A nanobody against dihydrodipicolinate reductase

The starting design is a 126-residue nanobody modelled against dihydrodipicolinate reductase from Rhodobacterales. All structures and outcomes here come from computation rather than measurement.

Target: MKLSGFLKALAVGITLTVPAMAQQVGRITSEEVFRAYALNRLWLADGGQVEIFADGRLRADWGGRILNAQWQWDAQRQMMCREGDFDGAARPYECQIISLTETGMSISRFEGRGPTFRFVEAVE

Starting design: QVQLVESGGGLVQAGDSLRLSCAASGRPSKYDMFGWFRQALGKEREFVAVIFWEVDVPYYTDSVKGRFTISRDNAKNTVYLQMNSLKPEDTAVYYCARRGGPPGRRRRPGGSYNYWGQGTQVTVSS

Predicted complex (target, then binder):
Amino acid sequence: MKLSGFLKALAVGITLTVPAMAQQVGRITSEEVFRAYALNRLWLADGGQVEIFADGRLRADWGGRILNAQWQWDAQRQMMCREGDFDGAARPYECQIISLTETGMSISRFEGRGPTFRFVEAVE
Amino acid sequence: QVQLVESGGGLVQAGDSLRLSCAASGRPSKYDMFGWFRQALGKEREFVAVIFWEVDVPYYTDSVKGRFTISRDNAKNTVYLQMNSLKPEDTAVYYCARRGGPPGRRRRPGGSYNYWGQGTQVTVSS
């Protein structure tokens, strides 16, 4: 099992302060809240960024690998769902849980069964 | 040019109620978001509640659920925090915050709120 980048830095004698993880405020369960909160903003994560556009486009950049997708809101699932292309490979239709956090937003893949990515809104 | 003016703070006893107001200069857009934060002496500022200007779906930190209610009055460009069953632990400076205007152009983490009021003191004695 490989250590994370923070643990590797500790192994070379450099002490890094790990930022506290933002706490969940609540799951976004309606399209109106999702549109009001998440759209047309630049969202920053460790190693990447995402923009979700009101016209149905979603673009993410993960270390130079580009996701270009179309999104829609699924009211029965209370999830944002998207389908597209990641770095030249098809990225199938997938629904994701979107939540407010104290500092931004989180996205949990595979209907919450997959990894969670945490974002902070870009500022000037 | 956007300004937020909090009012309604004061000294109350445990169990009392208090209503805070946050008057916004300038008309909010439908995508604007307003939050209440608080900072007790010697502690970090913490999230209390948030509401969206056009979508009446509030969110609360766990310690205030069931006691505090955030609301807004579109005609007055004002956001409220109704605080019931106050406890000494609620003692803090309360700040109104607003996310409005275009998104940031720089790639640095910061948080969503780009306008802050000066704060209003709430003190709850036993």
């Amino acid at each position: 099992m490989k250590l994370s980048g923070f643990l590797k830095a500790l192994a070379v004698g450099i002490t890094l302060t790990v930022p506290a993880m933002a706490q969940q405020v609540g799951r976004i369960t309606s399209e109106e809240v999702f549109r009001a909160y998440a759209l047309n903003r630049l969202w920053l994560a460790d190693g990447g960024q995402v923009e979700i556009f009101a016209d149905g486009r979603l673009r993410a950049d993960w270390g130079g690998r580009i996701l270009n997708a179309q999104w829609q809101w699924d009211a029965q699932r209370q999830m944002m769902c998207r389908e597209g292309d990641f770095d030249g490979a098809a990225r199938p239709y997938e629904c994701q849980i979107i939540s407010l956090t104290e500092t931004g937003m989180s996205i949990s893949r595979f209907e919450g069964r997959g990894p969670t990515f945490r974002f902070v809104e870009a500022v000037e | 040019q956007v300004q937020l003016v909090e009012s309604g703070g004061g000294l109350v006893q445990a169990g009392d109620s208090l209503r805070l107001s946050c008057a916004a200069s300038g008309r909010p857009s439908k995508y604007d978001m307003f939050g209440w934060f608080r900072q007790a002496l010697g502690k970090e500022r913490e999230f209390v509640a948030v509401i969206f200007w056009e979508v009446d779906v509030p969110y609360y930190t766990d310690s205030v659920k069931g006691r505090f209610t955030i609301s807004r009055d579109n005609a007055k460009n004002t956001v409220y925090l109704q605080m019931n069953s106050l406890k000494p632990e609620d003692t803090a400076v309360y700040y109104c915050a607003r996310r409005g205007g275009p998104p940031g152009r720089r790639r640095r983490p910061g948080g969503s709120y780009n306008y802050w009021g000066q704060g209003t003191q709430v003190t709850v004695s036993s």

Residues are numbered sequentially along each chain, not by an antibody scheme. The binder's CDR2 loop sets Phe52, Val55 and Val57 against a helical patch of the target made of Glu32, Val33, Ala36 and Tyr37, joined by Met33 from CDR1. Binder Tyr59, also in CDR2, and framework Phe47 lie against a target strand at Val25. The arginine-rich CDR3 loop reaches target Arg41 and the stretch from Glu121 to Glu124. This design is the first running best.

Step 1 makes two CDR3 mutations, Arg99→Phe and Arg108→Trp. Against the target, they make for a far worse predicted binder. Arg99 normally hydrogen-bonds to the backbone of target Ala36 and Tyr37 and forms a salt bridge with Glu121, while binder Arg108 rests on target Val123. The variant cannot be placed reliably. Phenylalanine can replace none of those polar bonds, a plausible cause, though the tryptophan may also contribute. Neither is kept.

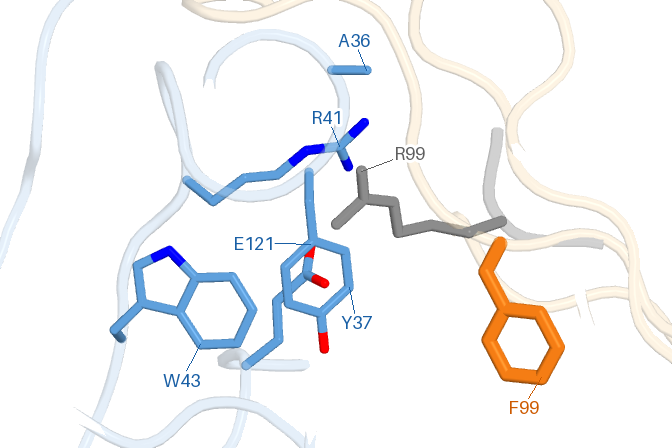
Arg99→Phe is overlaid on the earlier pose, with the old side chain gray, the new one orange, and target residues including Tyr37, Arg41 and Glu121 blue. Dashes in these pictures mark polar contacts in a single prediction; the text counts only contacts that most of the models share.

In step 2, Tyr59→Glu in CDR2 and Gly104→Glu in CDR3 are predicted to weaken binding greatly. Tyr59 covers target Val25, Gly26, Val33 and Leu100 and hydrogen-bonds to the backbone of Arg27, whereas binder Gly104 only grazes the end of the target chain. No dependable pose emerges after the change. A carboxylate probably suits the tyrosine's largely nonpolar site poorly, and the pair is dropped.

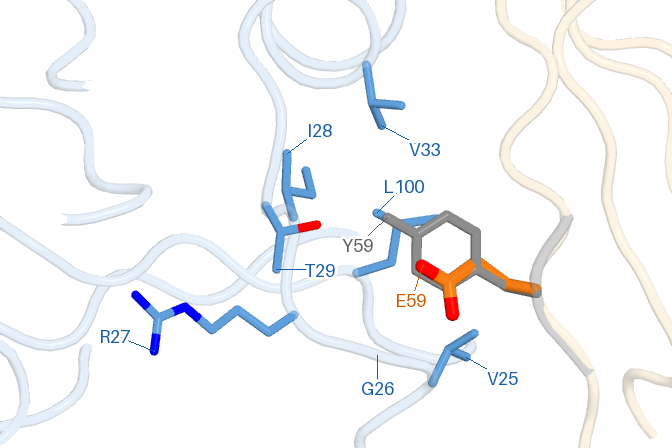
Tyr59→Glu is overlaid on the earlier pose beside target Val25, Arg27, Val33 and Leu100.

In step 3, adding Met33→Ile, Tyr59→Arg, Arg99→Asp and Pro103→Trp across the three loops should make binding much weaker. Before the change, Met33 touches target Tyr37 and binder Pro103 touches target Arg41; afterwards the model finds no settled arrangement. Both well-connected residues, Tyr59 and Arg99, are gone, and Asp99 could repel target Glu121. The causes cannot be separated, and the starting design stands.

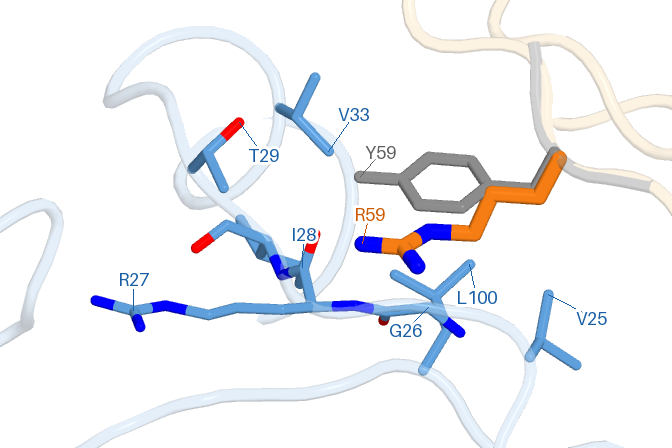
Tyr59→Arg is overlaid on the earlier pose near target Val25, Gly26, Val33 and Leu100.

In step 4, the CDR3 variant Pro103→Asn looks like a worse binder than the running best in the model. The proline's contact with target Arg41 gives way to a faint touch on Glu124. Binder Gly100 and Pro102 pick up target Arg41 and Asn40, respectively, but binder Arg106 loses its backbone hydrogen bond to target Val123. The loop seems to rearrange unprofitably in this setting, so the proline stays.

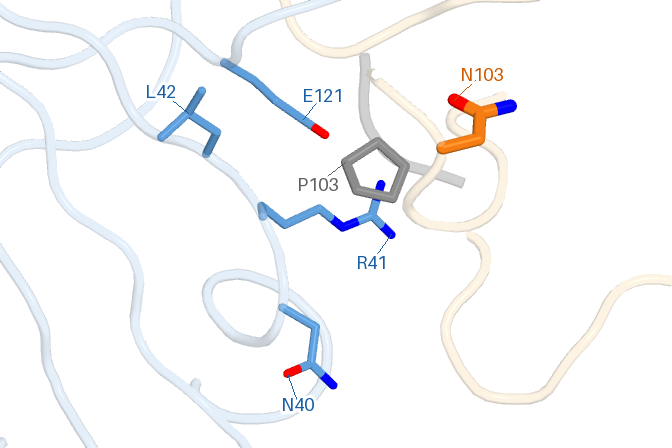
Pro103→Asn is shown with target Asn40, Arg41, Leu42 and Glu121.

With Pro102→Tyr in step 5, the binder is expected to grip the target worse. This CDR3 proline has no lasting target contact, and the tyrosine only brushes target Asn40. The backbone bond between binder Arg106 and target Val123 again disappears, suggesting an indirect effect through loop shape. The mutation is discarded.

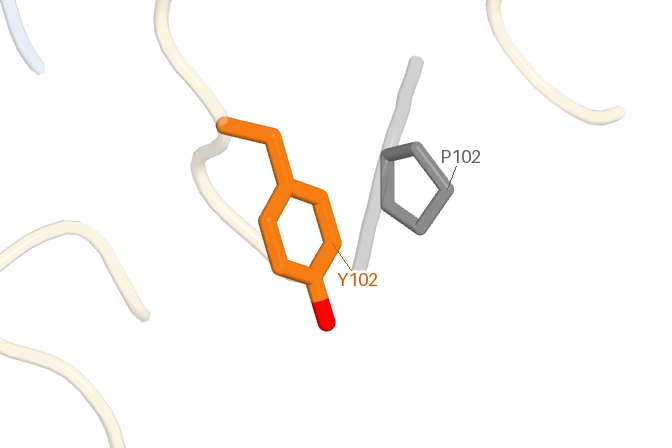
Pro102→Tyr is shown with the old binder laid onto the new pose.

In step 6, the form carrying Phe52→Tyr, Val57→Glu and Tyr59→Asp in CDR2 and Arg106→Ser in CDR3 is predicted to grip far less tightly. All three original CDR2 residues lean on target Val33, while binder Arg106 meets target Val123 and Glu124. The variant has no trustworthy placement. Burying two acids against a hydrophobic surface would be costly, though any of the four mutations could contribute. None is kept.

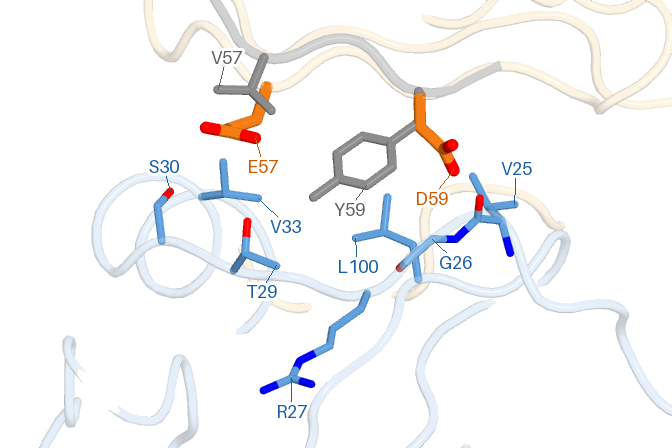
Tyr59→Asp and Val57→Glu are overlaid on the earlier pose by target Val25, Arg27, Val33 and Leu100.

In step 7, Tyr31→Asp in CDR1 and Gly101→Pro in CDR3 make for a better predicted binder. Position 31 skims target Ala36 and Arg41 both before and after, and the new proline just reaches Arg41. The larger changes are nearby: binder Gly100 gains a backbone hydrogen bond to target Arg41, and binder Pro102 replaces Pro103 against it. Binder Arg106 moves onto target Leu42, giving up Glu124 and the backbone bond to Val123, so losing that bond is not always harmful. Proline may steady the loop, and aspartate may complement Arg41's charge. Both enter the running best.

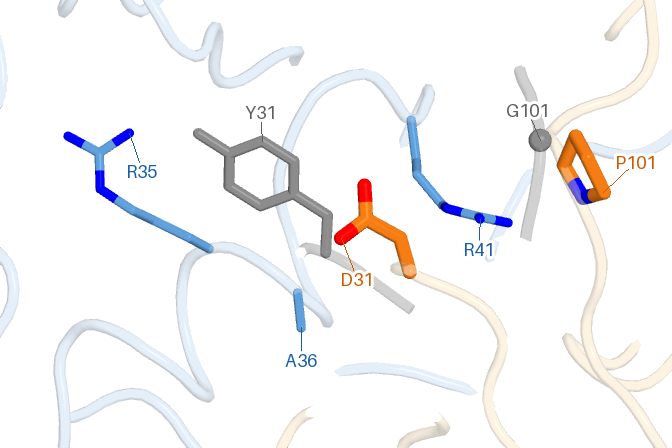
Tyr31→Asp and Gly101→Pro appear with target Arg35, Ala36 and Arg41.

In step 8, Val55→Ile in CDR2 strengthens computed binding to the target. Valine touches target Glu32, whereas isoleucine, one carbon larger, also reaches Val33. Binder Tyr59 lets go of that valine, but binder Asp31 settles on target Ala36, binder Met33 reaches target Leu100, and binder Phe47 gains a backbone hydrogen bond to target Glu102. Fuller packing on the helix is a likely explanation, and Ile55 is carried forward.

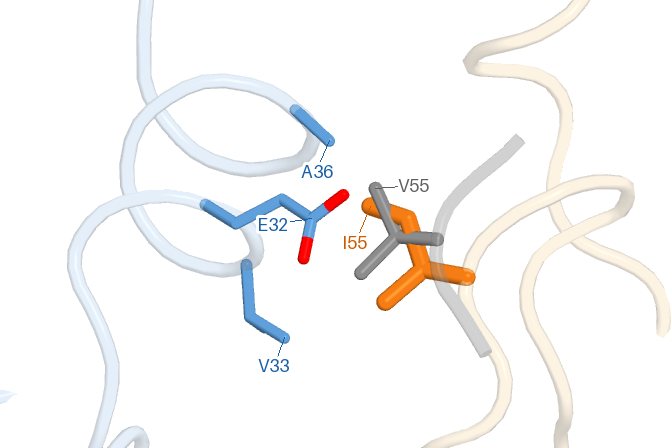
Val55→Ile appears beside target Glu32, Val33 and Ala36.

In step 9, adding Asp31→Leu, Val57→Phe, Pro102→Gly and Arg107→Gly should make binding weaker. The first two, in CDR1 and CDR2, keep their respective contacts with target Ala36 and Val33. In CDR3, position 102 loses its packing on target Arg41, position 107 loses a backbone bond to target Val123, and binder Arg106 loses a salt bridge to target Glu51. Two extra glycines may leave the loop too flexible. The set is dropped.

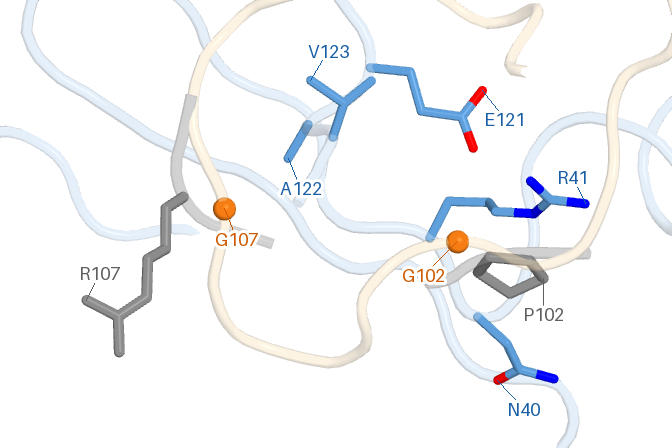
Arg107→Gly and Pro102→Gly are shown near target Arg41, Glu121 and Val123.

In step 10, the variant with Val50→Leu, Phe52→Arg and Tyr59→Pro in CDR2 and Gly100→Lys in CDR3 looks, by prediction, like a far worse binder than the running best. Val50 hardly meets the target, but Phe52 and Tyr59 cover its hydrophobic patch, and the Gly100 backbone bonds to target Arg41. The model cannot position the variant with any certainty. Losing both aromatic rings is a likely cause, and all four mutations are set aside.

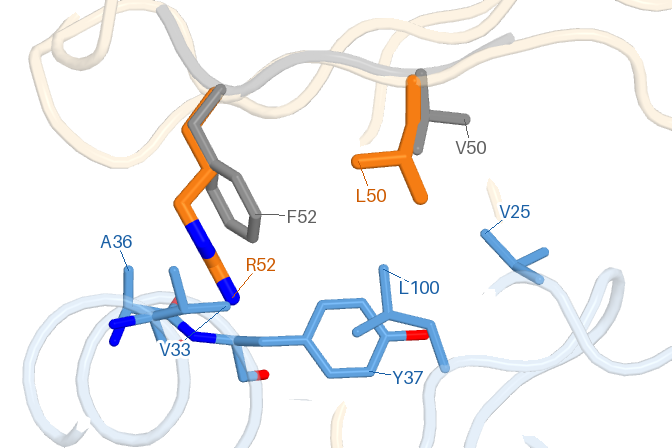
Phe52→Arg and Val50→Leu are overlaid on the earlier pose near target Val25, Val33, Tyr37 and Leu100.

With the CDR1 mutations Ser29→Tyr and Met33→Leu in step 11, the binder is expected to grip about the same. Position 29 makes no stable contact either way. Leu33 keeps target Tyr37 but releases Leu100, which binder Phe52 takes up, and a hydrogen bond to target Glu102 passes from binder Phe47 to Thr61. Gains and losses appear to cancel, and the running best is unchanged.

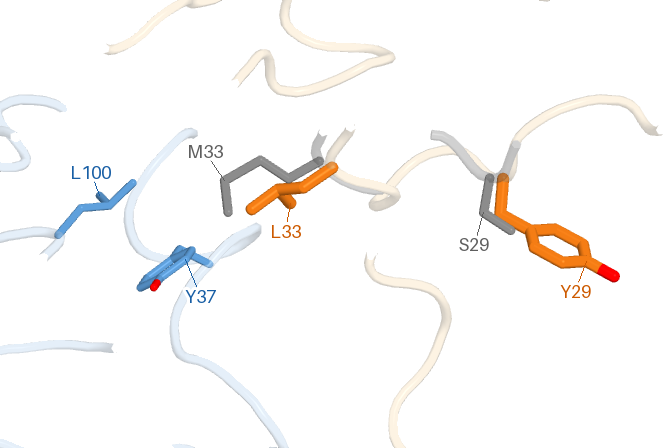
Met33→Leu and Ser29→Tyr are shown with target Tyr37 and Leu100.

In step 12, the form with Ser29→Tyr in CDR1, Pro58→Thr in CDR2, and Pro103→Arg and Gly111→Ser in CDR3 is predicted to grip more tightly. Positions 29 and 58 have no steady partner before or after. Position 103 leaves target Val123 and Glu124, and position 111 loses its backbone bond to target Glu121. Binder Phe52 takes over target Leu100 from binder Met33, while binder Arg106 loses target Leu42 and Glu51. These contacts do not explain the gain. All four mutations join the running best.

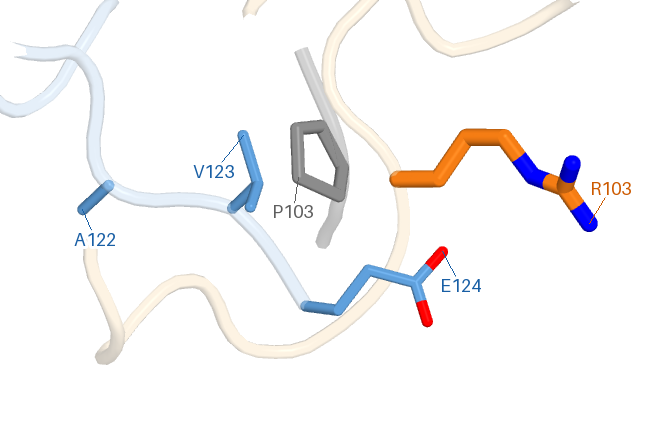
Pro103→Arg appears near target Ala122, Val123 and Glu124.

In step 13, Met33→Leu in CDR1 and Arg103→Gly in CDR3 make for essentially unchanged predicted binding. Leucine again preserves the contact with target Tyr37, and neither residue at 103 holds the target. Binder Arg99 trades its salt bridge with target Glu121 for a hydrogen bond to the backbone of Ala36. The Arg103 side chain seems dispensable, but the running best stays as it is.

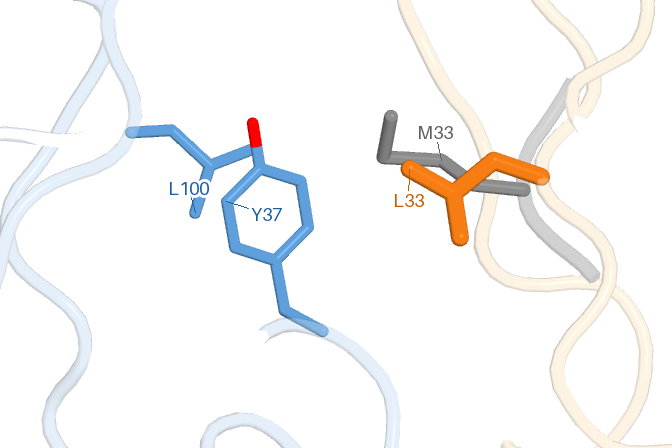
Met33→Leu is shown beside target Tyr37 and Leu100.

In step 14, Gly100→Asp, Pro102→Lys, Arg106→Glu and Ser111→Asn, all in CDR3, weaken modelled binding. Asp100 keeps the backbone bond to target Arg41, and binder Lys102 makes one in place of the proline's packing. Position 106 exchanges its hold on target Asn40, Ala122 and Val123 for a backbone bond to Val123, while binder Asn111 has no firm contact. Binder Arg99 also stops packing on target Arg41. New polar bonds elsewhere apparently fail to repay the lost packing, and the set is discarded.

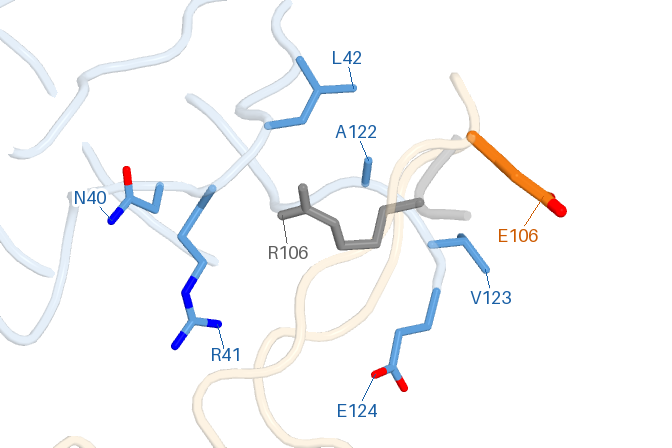
Arg106→Glu appears with target Asn40, Arg41, Ala122 and Val123.

In step 15, adding Phe52→Val in CDR2 should make binding weaker. The phenylalanine ring spans target Val33, Ala36, Tyr37 and Leu100, while valine scarcely reaches Ala36. Both side chains are hydrophobic, so this single mutation suggests that the site needs size and reach as well. Phe52 stays.

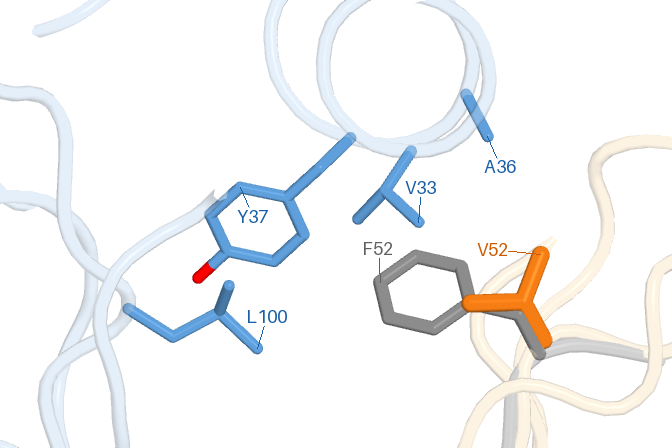
Phe52→Val is shown among target Val33, Ala36, Tyr37 and Leu100.

The overall best is the design from step 12, carrying Ser29→Tyr, Tyr31→Asp, Val55→Ile, Pro58→Thr, Gly101→Pro, Pro103→Arg and Gly111→Ser. It is predicted to bind far better than the start, with a confidently modelled interface.

Final design: QVQLVESGGGLVQAGDSLRLSCAASGRPYKDDMFGWFRQALGKEREFVAVIFWEIDVTYYTDSVKGRFTISRDNAKNTVYLQMNSLKPEDTAVYYCARRGPPRGRRRRPGSSYNYWGQGTQVTVSS

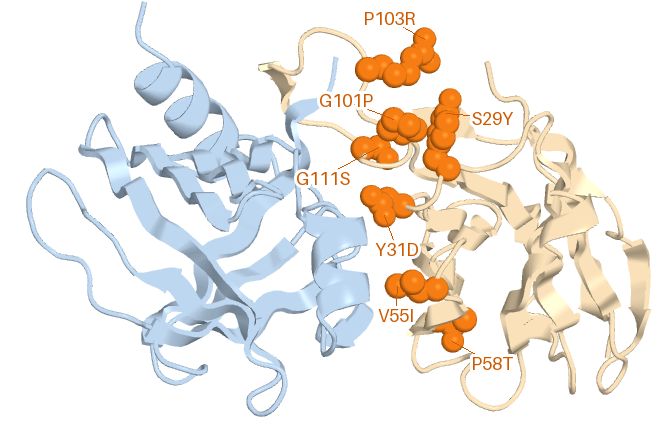
The final complex shows the target in pale blue, the binder in pale orange, and side chains that differ from the start as orange spheres.

The predictions favor a binder that covers target Val25, Val33, Ala36, Tyr37 and Leu100 with substantial hydrophobic side chains. Single mutations support phenylalanine over valine at binder position 52 and isoleucine over valine at 55. Tyr59 also looks central, since every variant replacing it fares far worse, although it is never changed alone. Position 33 accepts methionine or leucine.

In CDR3, the predictions favor Arg99 near target Tyr37 and Glu121, though its replacements also come only in combinations. The preferred loop has prolines at 101 and 102 and uses the backbones of Gly100, Arg108 and Gly110 to hydrogen-bond to target Arg41, Val123 and Glu121, respectively. The changes to avoid are charges on the hydrophobic face of CDR2, a small side chain at 52, and replacement of Tyr59, Arg99 or Pro102.